# Side-chain requirements of an antibody Fv directed at elongation factor 1-beta

An arginine near the C-terminus of the target, elongation factor 1-beta from a Thermoprotei archaeon, is the most distinctive residue of the site. In the starting antibody Fv, it meets both acidic and basic side chains from a single VL loop.

Target sequence: MSGGRVLVVVKVYPESPEVSIEDLIERIKSVLPQNISLEKSEIEEIGFGIKILRAYIVMPEEYEGGTSDIENKLLSTEGVSQIEIEYVTRLPS

Starting design: VH: EVQLVESGGGVVQPGRSLRLSCAASGFTSNILAMHWVRQAPGRGLEWVAVIYLFDDDTHYVDSVKGRFTISRDNSKNTLYLQMNSLRAEDTAVYFCASDYNGRGDYRDYWGQGTLVTVSS VL: DIQMTQSPSSLSASVGDRVTITCRASQSIRDDVNWYQQKPGKAPNLLIFAASNLQSGVPSRFSGSGSGTEFTLTISSLQPEDFAAYYCLQSHTYRYTFGQGTRLEIK

Backbone model:
């Protein structure tokens, strides 16, 4: 049960410029399981008025399905066109 | 290209305070944590403190707990170490460093160090 | 806190020698060990991370091994530029701990 935690940093690309990043953050929080948390959100401007969300997600190291399950949940979220795992790292205990 | 540059070292009397700065440039968005590591003259390395950038969680070596405060300024990409109630045993070169914890995606950045001398 | 006991504290060797430096942790730390080289007046330079992974740009004569409580750094054929101080670091807990260091000197 207890054990290590991992930090997953993921870029979330909205479907269009009309998608509110604030709305996207709330939708992501609602699709994440109770033992997985969105710890930080940053907005990154990538040019031409396009904004993406950089999400900092903490999950148990032994989470069933691993990062693939989180990736699928994020991709299935309304308003998300693409996600990109930037890095995954084990956190100290 | 990431660079870490420490400043603020100097000679101070015991009991006084000093604030160290570490200016980060070029690569701050990918840094998991920032550390202070010190080395007394002729001695080995000692880890001092860490701050995690995603949640601002902080941890300290026991000998400085309650006297030193690690912090950062998000808008200036600058790491700080506020050192209060300085003692002679705090005399050291203080390095700012970034940390990668885990497998695969390791990058390790260190500054050049800044000397703090605590003497009467 | 986790203690890292590094040995030997100093070592004399000749160019071409095989050198082994050991760190022992006071409890299991999986593979959460880094190895550093430090030359006088310089910041430490990362050699090995996660016990056995060679950092980019580090010569292949350096290697690391171990897991749990015992870890080794090996230099397979010592070169003149390898005379320096070496440190292990545990990063298993938030309060990191360095070994005491090994000074590698020319014989």
């Amino acid at each position: 049960m207890s054990g290590g935690r991992v930090l997953v940093v993921v870029k979330v690309y909205p479907e269009s410029p009309e998608v509110s990043i604030e709305d996207l953050i709330e939708r992501i929080k609602s699709v994440l399981p109770q033992n997985i948390s969105l710890e930080k959100s940053e907005i990154e401007e990538i040019g031409f008025g396009i904004k993406i969300l950089r999400a900092y997600i903490v999950m148990p190291e032994e989470y069933e399905g691993g990062t693939s399950d989180i990736e699928n949940k994020l991709l299935s979220t309304e308003g998300v066109s693409q996600i990109e795992i930037e890095y995954v790292t084990r956190l100290p205990s | 290209e990431v660079q870490l540059v420490e400043s603020g070292g100097g000679v101070v009397q015991p009991g006084r305070s000093l604030r160290l700065s570490c200016a980060a440039s070029g690569f701050t968005s990918n840094i998991l944590a920032m550390h202070w590591v010190r080395q007394a003259p002729g001695r080995g390395l000692e880890w001092v403190a860490v701050i995690y950038l995603f949640d601002d969680d902080t941890h300290y070596v026991d000998s400085v707990k309650g006297r030193f405060t690690i912090s950062r300024d998000n808008s200036k990409n600058t790491l700080y170490l506020q050192m209060n109630s300085l003692r002679a045993e705090d005399t050291a070169v203080y390095f700012c460093a970034s940390d990668y914890n885990g497998r695969g995606d390791y990058r390790d950045y260190w500054g050049q160090g800044t000397l703090v001398t605590v003497s009467s | 806190d986790i203690q890292m006991t590094q040995s030997p504290s100093s070592l004399s060797a000749s160019v071409g020698d095989r050198v082994t430096i050991t760190c022992r942790a006071s409890q299991s730390i999986r593979d959460d060990v880094n190895w550093y080289q430090q030359k006088p007046g310089k910041a430490p330079n990362l050699l090995i991370f996660a016990a056995s992974n060679l950092q980019s740009g580090v010569p292949s004569r350096f290697s690391g091994s171990g897991s749990g409580t015992e870890f080794t750094l090996t230099i397979s054929s010592l070169q003149p530029e390898d005379f320096a101080a070496y440190y292990c670091l545990q990063s298993h807990t938030y309060r990191y701990t360095f070994g005491q260091g090994t000074r590698l000197e020319i014989k």

None of these antibodies has been made or assayed, so all structures and binding effects are predictions. Numbering is sequential along each chain; binder residues carry VH or VL, and all others belong to the target. Each candidate modifies the running best, initially the starting design.

1. VL Thr93→Ser with VL Tyr96→Leu leaves predicted binding about the same. Within CDR-L3, serine grazes target Pro92 and Ser93 as threonine does, while leucine gives up a marginal contact with Pro92. Neither original side chain appears to contribute much, and the starting design stays.

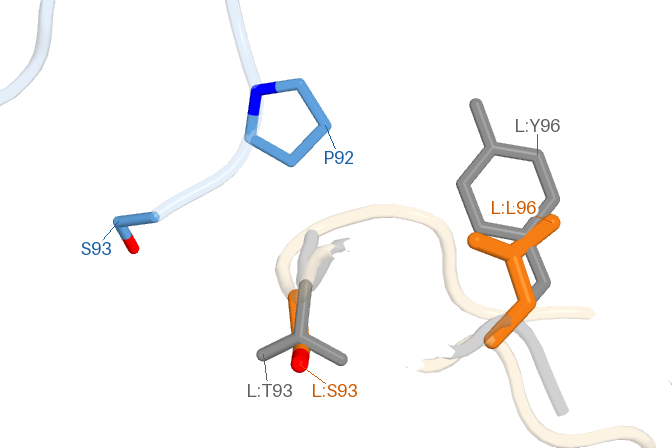
VL Thr93→Ser and VL Tyr96→Leu beside target Pro92 and Ser93, with old side chains gray, new ones orange and target residues blue. The close-ups each come from a single predicted structure, whose polar contacts are dashed; the text follows the consensus of the predictions, so the two can differ.

2. Pairing VL Gln55→Ala with VL Thr93→Ser is computed to be neutral. The former position, in CDR-L2, has no lasting target contact with either side chain, and the serine again only brushes the target's tail. Neither change is kept.

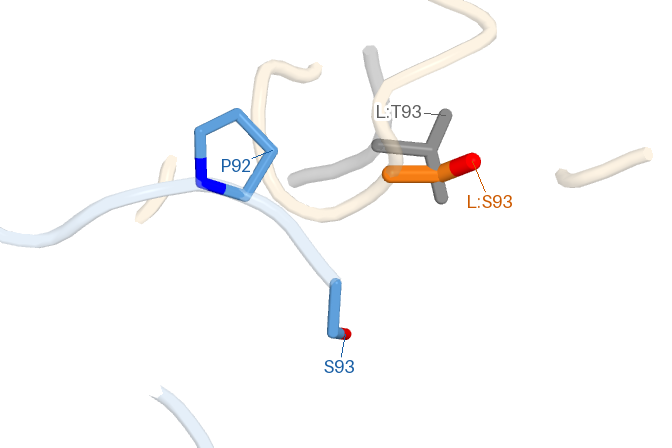
VL Thr93→Ser beside target Pro92 and Ser93.

3. With VH Phe54→His and VL His92→Gln, predicted binding is much weaker. The CDR-H2 phenylalanine lies against target Leu7, Glu39, Tyr56, Val58 and Leu91; histidine loses Val58. The CDR-L3 glutamine adds hydrogen bonding to Ser93, and VH gains contacts with target Glu86 and Thr89. A smaller, polar ring probably suits this largely hydrophobic patch poorly, although the changes are not separated.

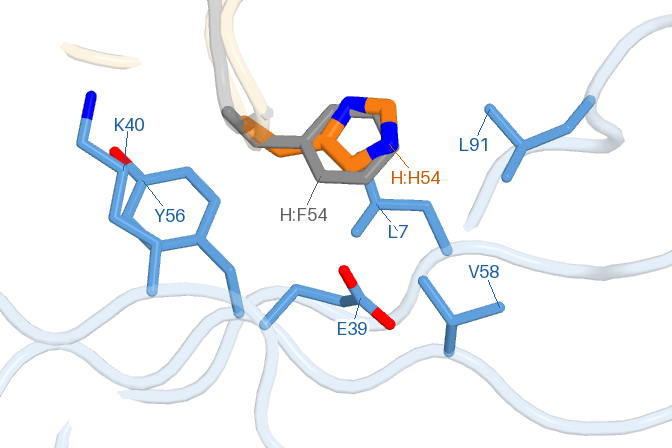
VH Phe54→His among target Leu7, Glu39, Tyr56, Val58 and Leu91.

4. VH Asn30→Lys, in CDR-H1, makes no appreciable difference to predicted binding. Asparagine skims target Arg54, Glu86 and Tyr87, whereas lysine rests against Glu86. The opposite charges form no salt bridge, and the change is dropped.

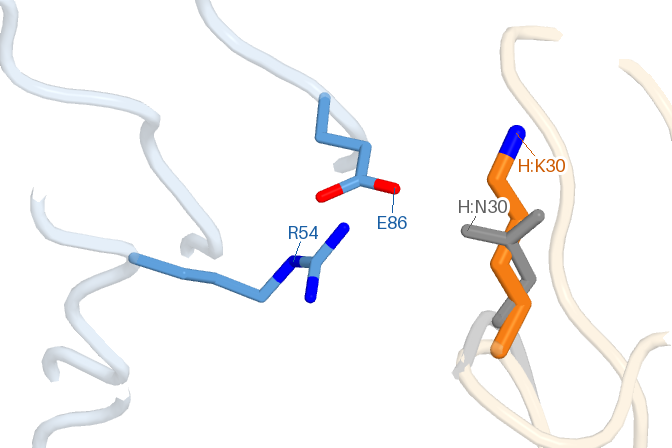
VH Asn30→Lys near target Arg54 and Glu86.

5. The combination of VH Asn101→Thr and VL Asp31→Ser is computed to be unfavorable. In CDR-H3, faint contact with target Thr89 merely extends to Tyr87. In CDR-L1, serine forfeits the aspartate's salt bridge to Arg90. That loss is a plausible cause, but the paired change and a shift in pose prevent firm attribution.

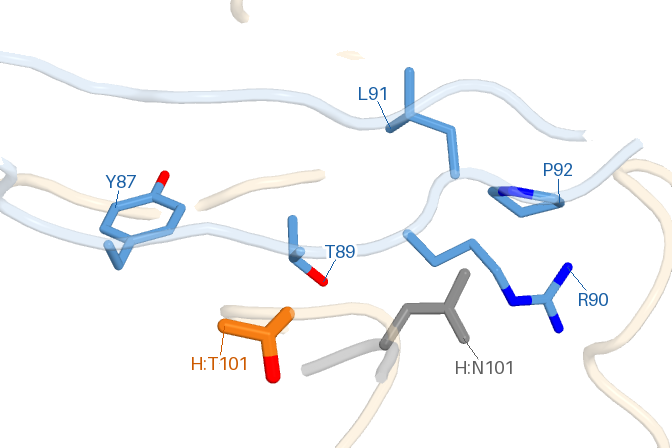
VH Asn101→Thr near target Tyr87, Thr89 and Arg90.

6. VL Arg30→Tyr together with VL Asp32→Tyr makes predicted binding far weaker. The original CDR-L1 residues form salt bridges with target Glu61 and Arg90, respectively, which neutral rings cannot reproduce. This candidate cannot be placed reliably on the target, so its new contacts are unknown.

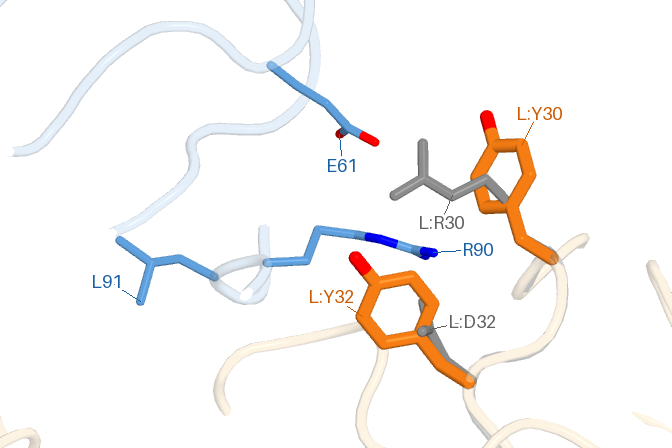
VL Arg30→Tyr and VL Asp32→Tyr, superposed on the earlier design's pose, with target Glu61, Arg90 and Leu91.

7. VH Asp55→Asn, in CDR-H2, is computed to be unfavorable. Acid and amide alike only graze target Glu39, and VH Arg103 gains a salt bridge to Glu84. These contacts do not explain the decline.

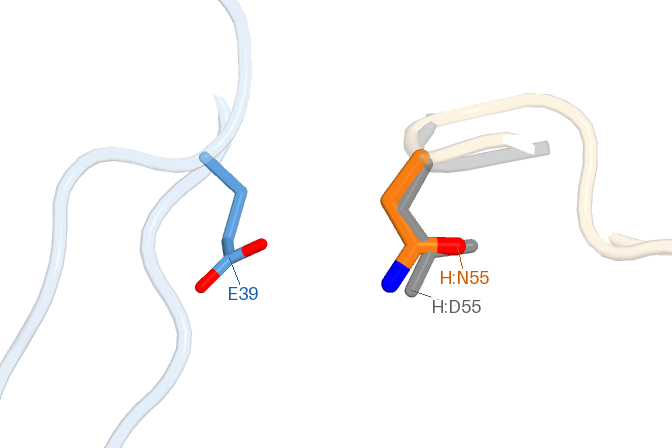
VH Asp55→Asn beside target Glu39.

8. For VL Asp31→Tyr with VL Tyr94→Met, predicted binding is much weaker. The aspartate's bridge to target Arg90 disappears. In CDR-L3, methionine still meets Pro92 but loses the tyrosine's hydrogen bond to Arg5, along with its packing and backbone hydrogen bond to Ser93. Either change could be responsible, and a new hydrogen bond from VH Ser29 to Glu86 evidently does not compensate.

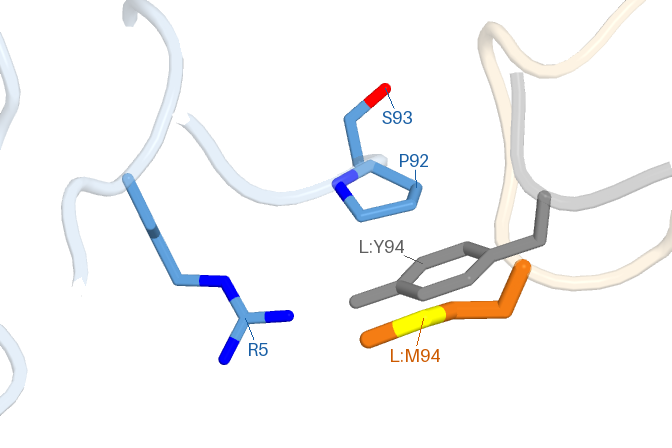
VL Tyr94→Met with target Arg5, Pro92 and Ser93.

9. VH Asn101→Glu is computed to be favorable, and this candidate becomes the running best. The CDR-H3 residue makes only glancing contact with target Thr89 before and after, so direct contacts offer no explanation. Longer-range attraction to target Arg90 is one possibility.

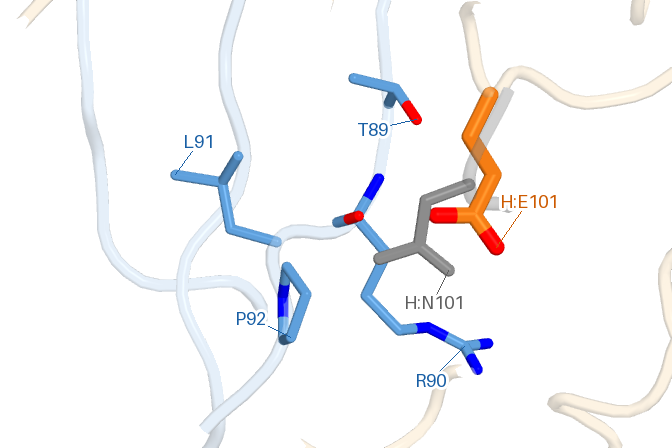
VH Asn101→Glu near target Thr89, Arg90, Leu91 and Pro92.

10. With VL Arg30→Tyr alone, predicted binding is weaker than for the new running best. Arginine bridges to target Glu61 and lies along Arg90, whereas tyrosine scarcely reaches Arg90. The bridge and packing apparently outweigh any repulsion between the neighboring arginines.

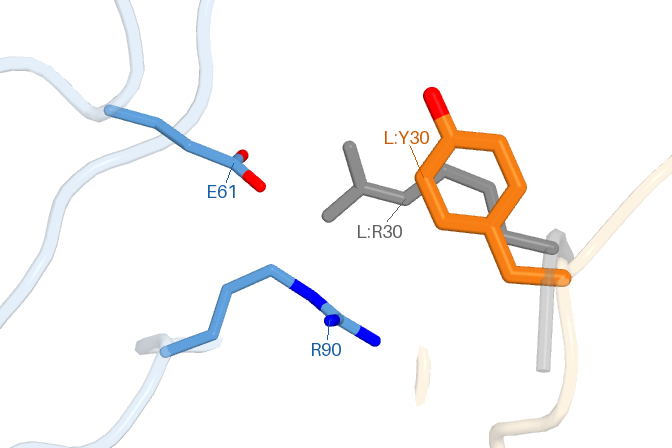
VL Arg30→Tyr with target Glu61 and Arg90.

11. VL Thr93→Trp is computed to be strongly unfavorable. Threonine lightly touches target Pro92 and Ser93, while tryptophan presses against Ser93. Closer contact does not itself explain the penalty, but since serine is tolerated here, the bulky indole may disturb how CDR-L3 receives the tail.

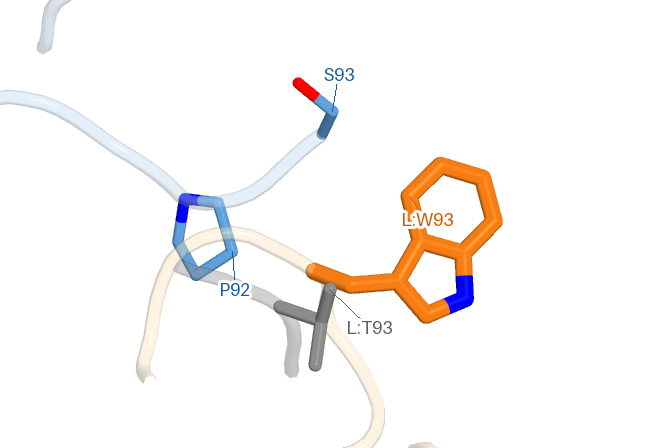
VL Thr93→Trp beside target Pro92 and Ser93.

12. After VL Tyr96→Phe, predicted binding is essentially unchanged. Without its hydroxyl, the ring sits more closely against target Pro92, yet brings no clear benefit. The position seems permissive, as the earlier leucine suggests, and tyrosine stays.

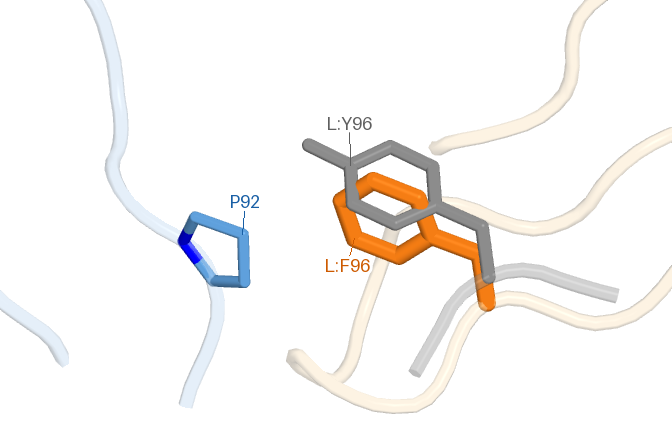
VL Tyr96→Phe beside target Pro92.

13. Combining VH Phe54→Tyr with VL Arg30→Met gives weaker predicted binding. Tyrosine keeps the phenylalanine's packing partners, but methionine loses the bridge to target Glu61 and most contact with Arg90. The resemblance to candidate 10 points toward the missing arginine, though a cost from the added hydroxyl cannot be excluded.

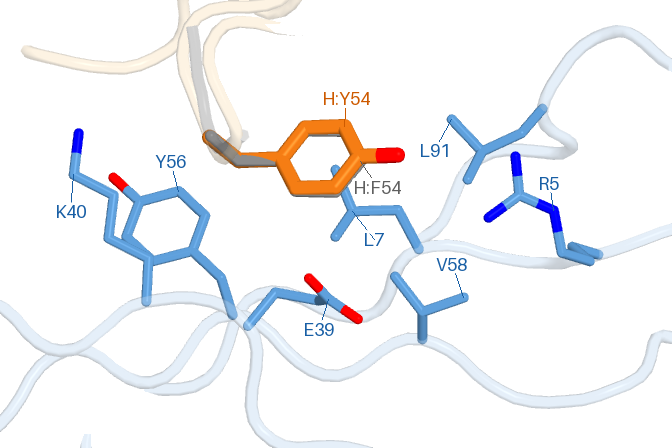
VH Phe54→Tyr among target Leu7, Glu39, Tyr56, Val58 and Leu91.

14. VH Tyr52→Trp with VL Tyr94→His is computed to be unfavorable. The larger CDR-H2 ring covers target Leu91 as well as Pro92, and VH Leu32 gains contact with Tyr87. Histidine holds Ser93 but loses the hydrogen bond to Arg5 and the packing against Pro92. These losses may outweigh the gains, although neither change is examined alone.

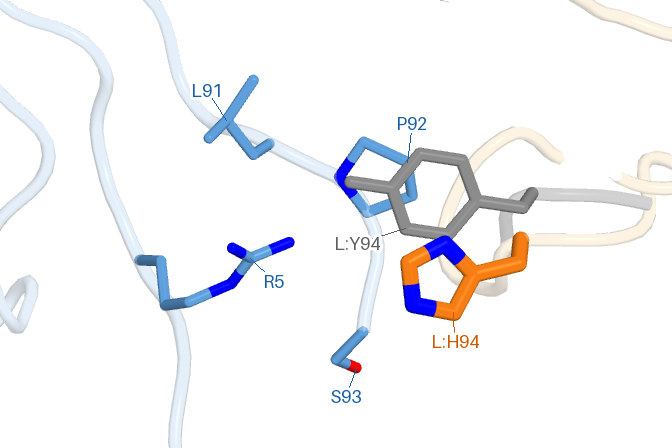
VL Tyr94→His with target Arg5, Leu91, Pro92 and Ser93.

15. When VH Leu32→Phe accompanies VH Phe54→Glu, predicted binding is far weaker. In the running best, the CDR-H1 leucine contacts target Thr89 and VH Phe54 covers the hydrophobic patch; the candidate yields no dependable binding geometry. A carboxylate among nonpolar residues and beside target Glu39 would probably be costly, but this pair alone cannot establish the cause.

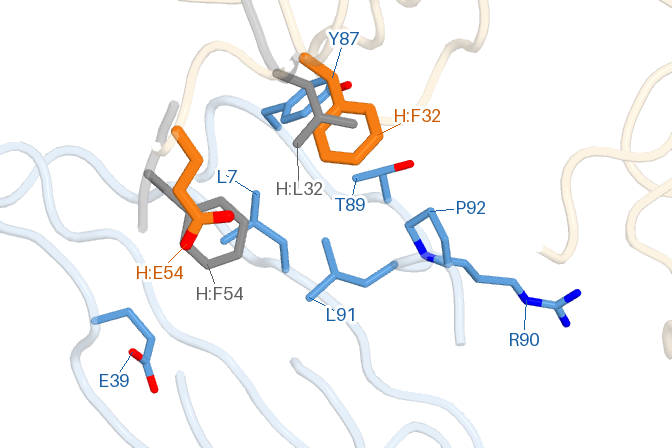
VH Leu32→Phe and VH Phe54→Glu with target Leu7, Glu39, Tyr87, Thr89 and Leu91.

16. VH Leu32→Phe with VL Ser91→Phe gives stronger predicted binding, and both changes enter the running best. The VH ring keeps the contact with target Thr89 and adds Tyr87, while the CDR-L3 position only brushes Pro92 with either residue. Aromatic packing on Tyr87 is a plausible source of the gain, but the credit belongs to the pair. The result also implicates the glutamate in candidate 15.

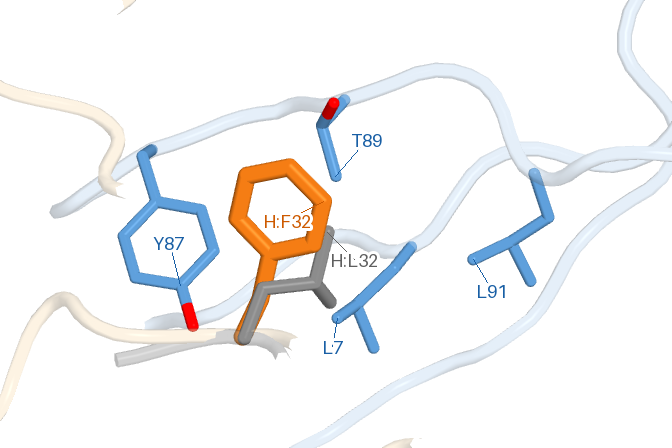
VH Leu32→Phe with target Leu7, Tyr87, Thr89 and Leu91.

17. On its own, VL Thr93→Ser is computed to be neutral. Both small hydroxyl side chains skim target Pro92 and Ser93, suggesting that the methyl group matters little. The running best retains threonine.

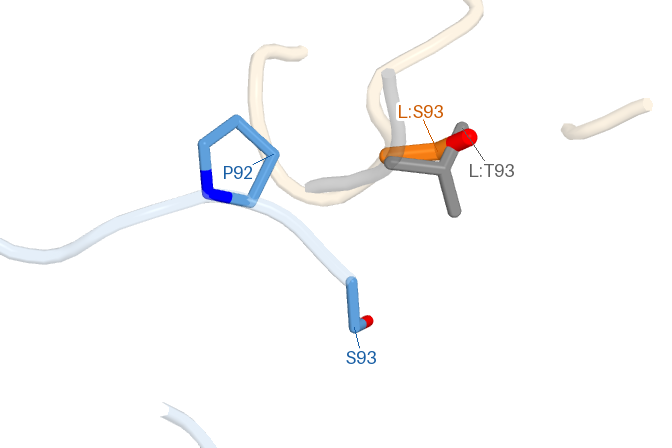
VL Thr93→Ser near target Pro92 and Ser93.

18. VH Ser29→Tyr makes predicted binding much weaker. A backbone hydrogen bond between this CDR-H1 position and target Arg54 gives way to faint contacts with Glu44 and Arg54. The large ring may keep the loop from adopting the geometry that bond requires.

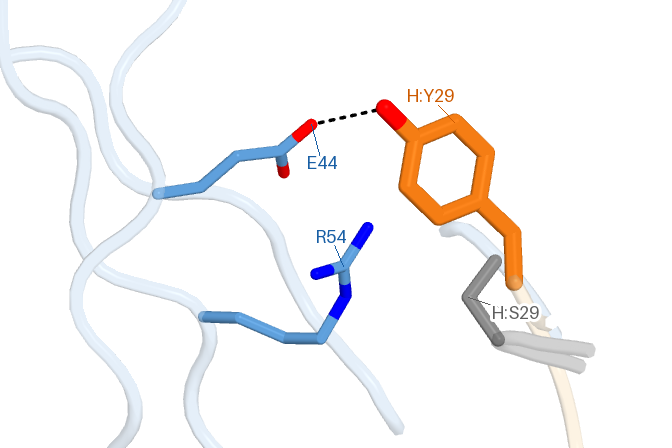
VH Ser29→Tyr near target Glu44 and Arg54.

The best design overall is candidate 16, which carries VH Leu32→Phe, VH Asn101→Glu and VL Ser91→Phe. Its predicted binding is much stronger than that of the starting design, and its interface is modelled with confidence.

Final design: VH: EVQLVESGGGVVQPGRSLRLSCAASGFTSNIFAMHWVRQAPGRGLEWVAVIYLFDDDTHYVDSVKGRFTISRDNSKNTLYLQMNSLRAEDTAVYFCASDYEGRGDYRDYWGQGTLVTVSS VL: DIQMTQSPSSLSASVGDRVTITCRASQSIRDDVNWYQQKPGKAPNLLIFAASNLQSGVPSRFSGSGSGTEFTLTISSLQPEDFAAYYCLQFHTYRYTFGQGTRLEIK

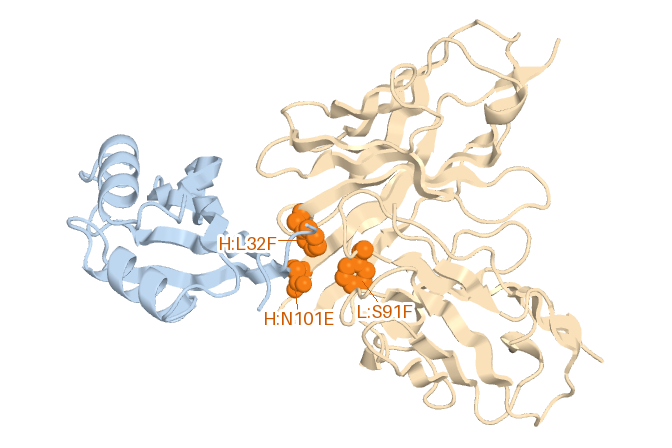
The final complex, with the target pale blue, the binder pale orange and side chains that differ from the start as orange spheres.

Against the target's strands, the predictions favor aromatic side chains: VH Phe54 on the patch around Leu7, Tyr56, Val58 and Leu91, and VH Phe32, introduced alongside VL Phe91, on Tyr87 and Thr89. They also prefer VH Glu101, which finally rests against Tyr87, and VH Asp55 to asparagine at either position, for reasons that remain uncertain.

Around target Arg90 they favor charge, with VL Asp31 and VL Asp32 bridging to it and VL Arg30 reaching Glu61. The target's tail is held by the ring of VH Tyr52, the backbone of VL His92 and the ring of VL Tyr94, a residue that also hydrogen-bonds to Arg5.

The predictions disfavor bulky rings in place of VH Ser29 or VL Thr93 and, mostly on evidence from paired changes, neutralizing the CDR-L1 charges, replacing VL Tyr94, or exchanging VH Phe54 for histidine or glutamate. Added contacts alone are an unreliable guide, since several candidates gain them while predicted binding weakens.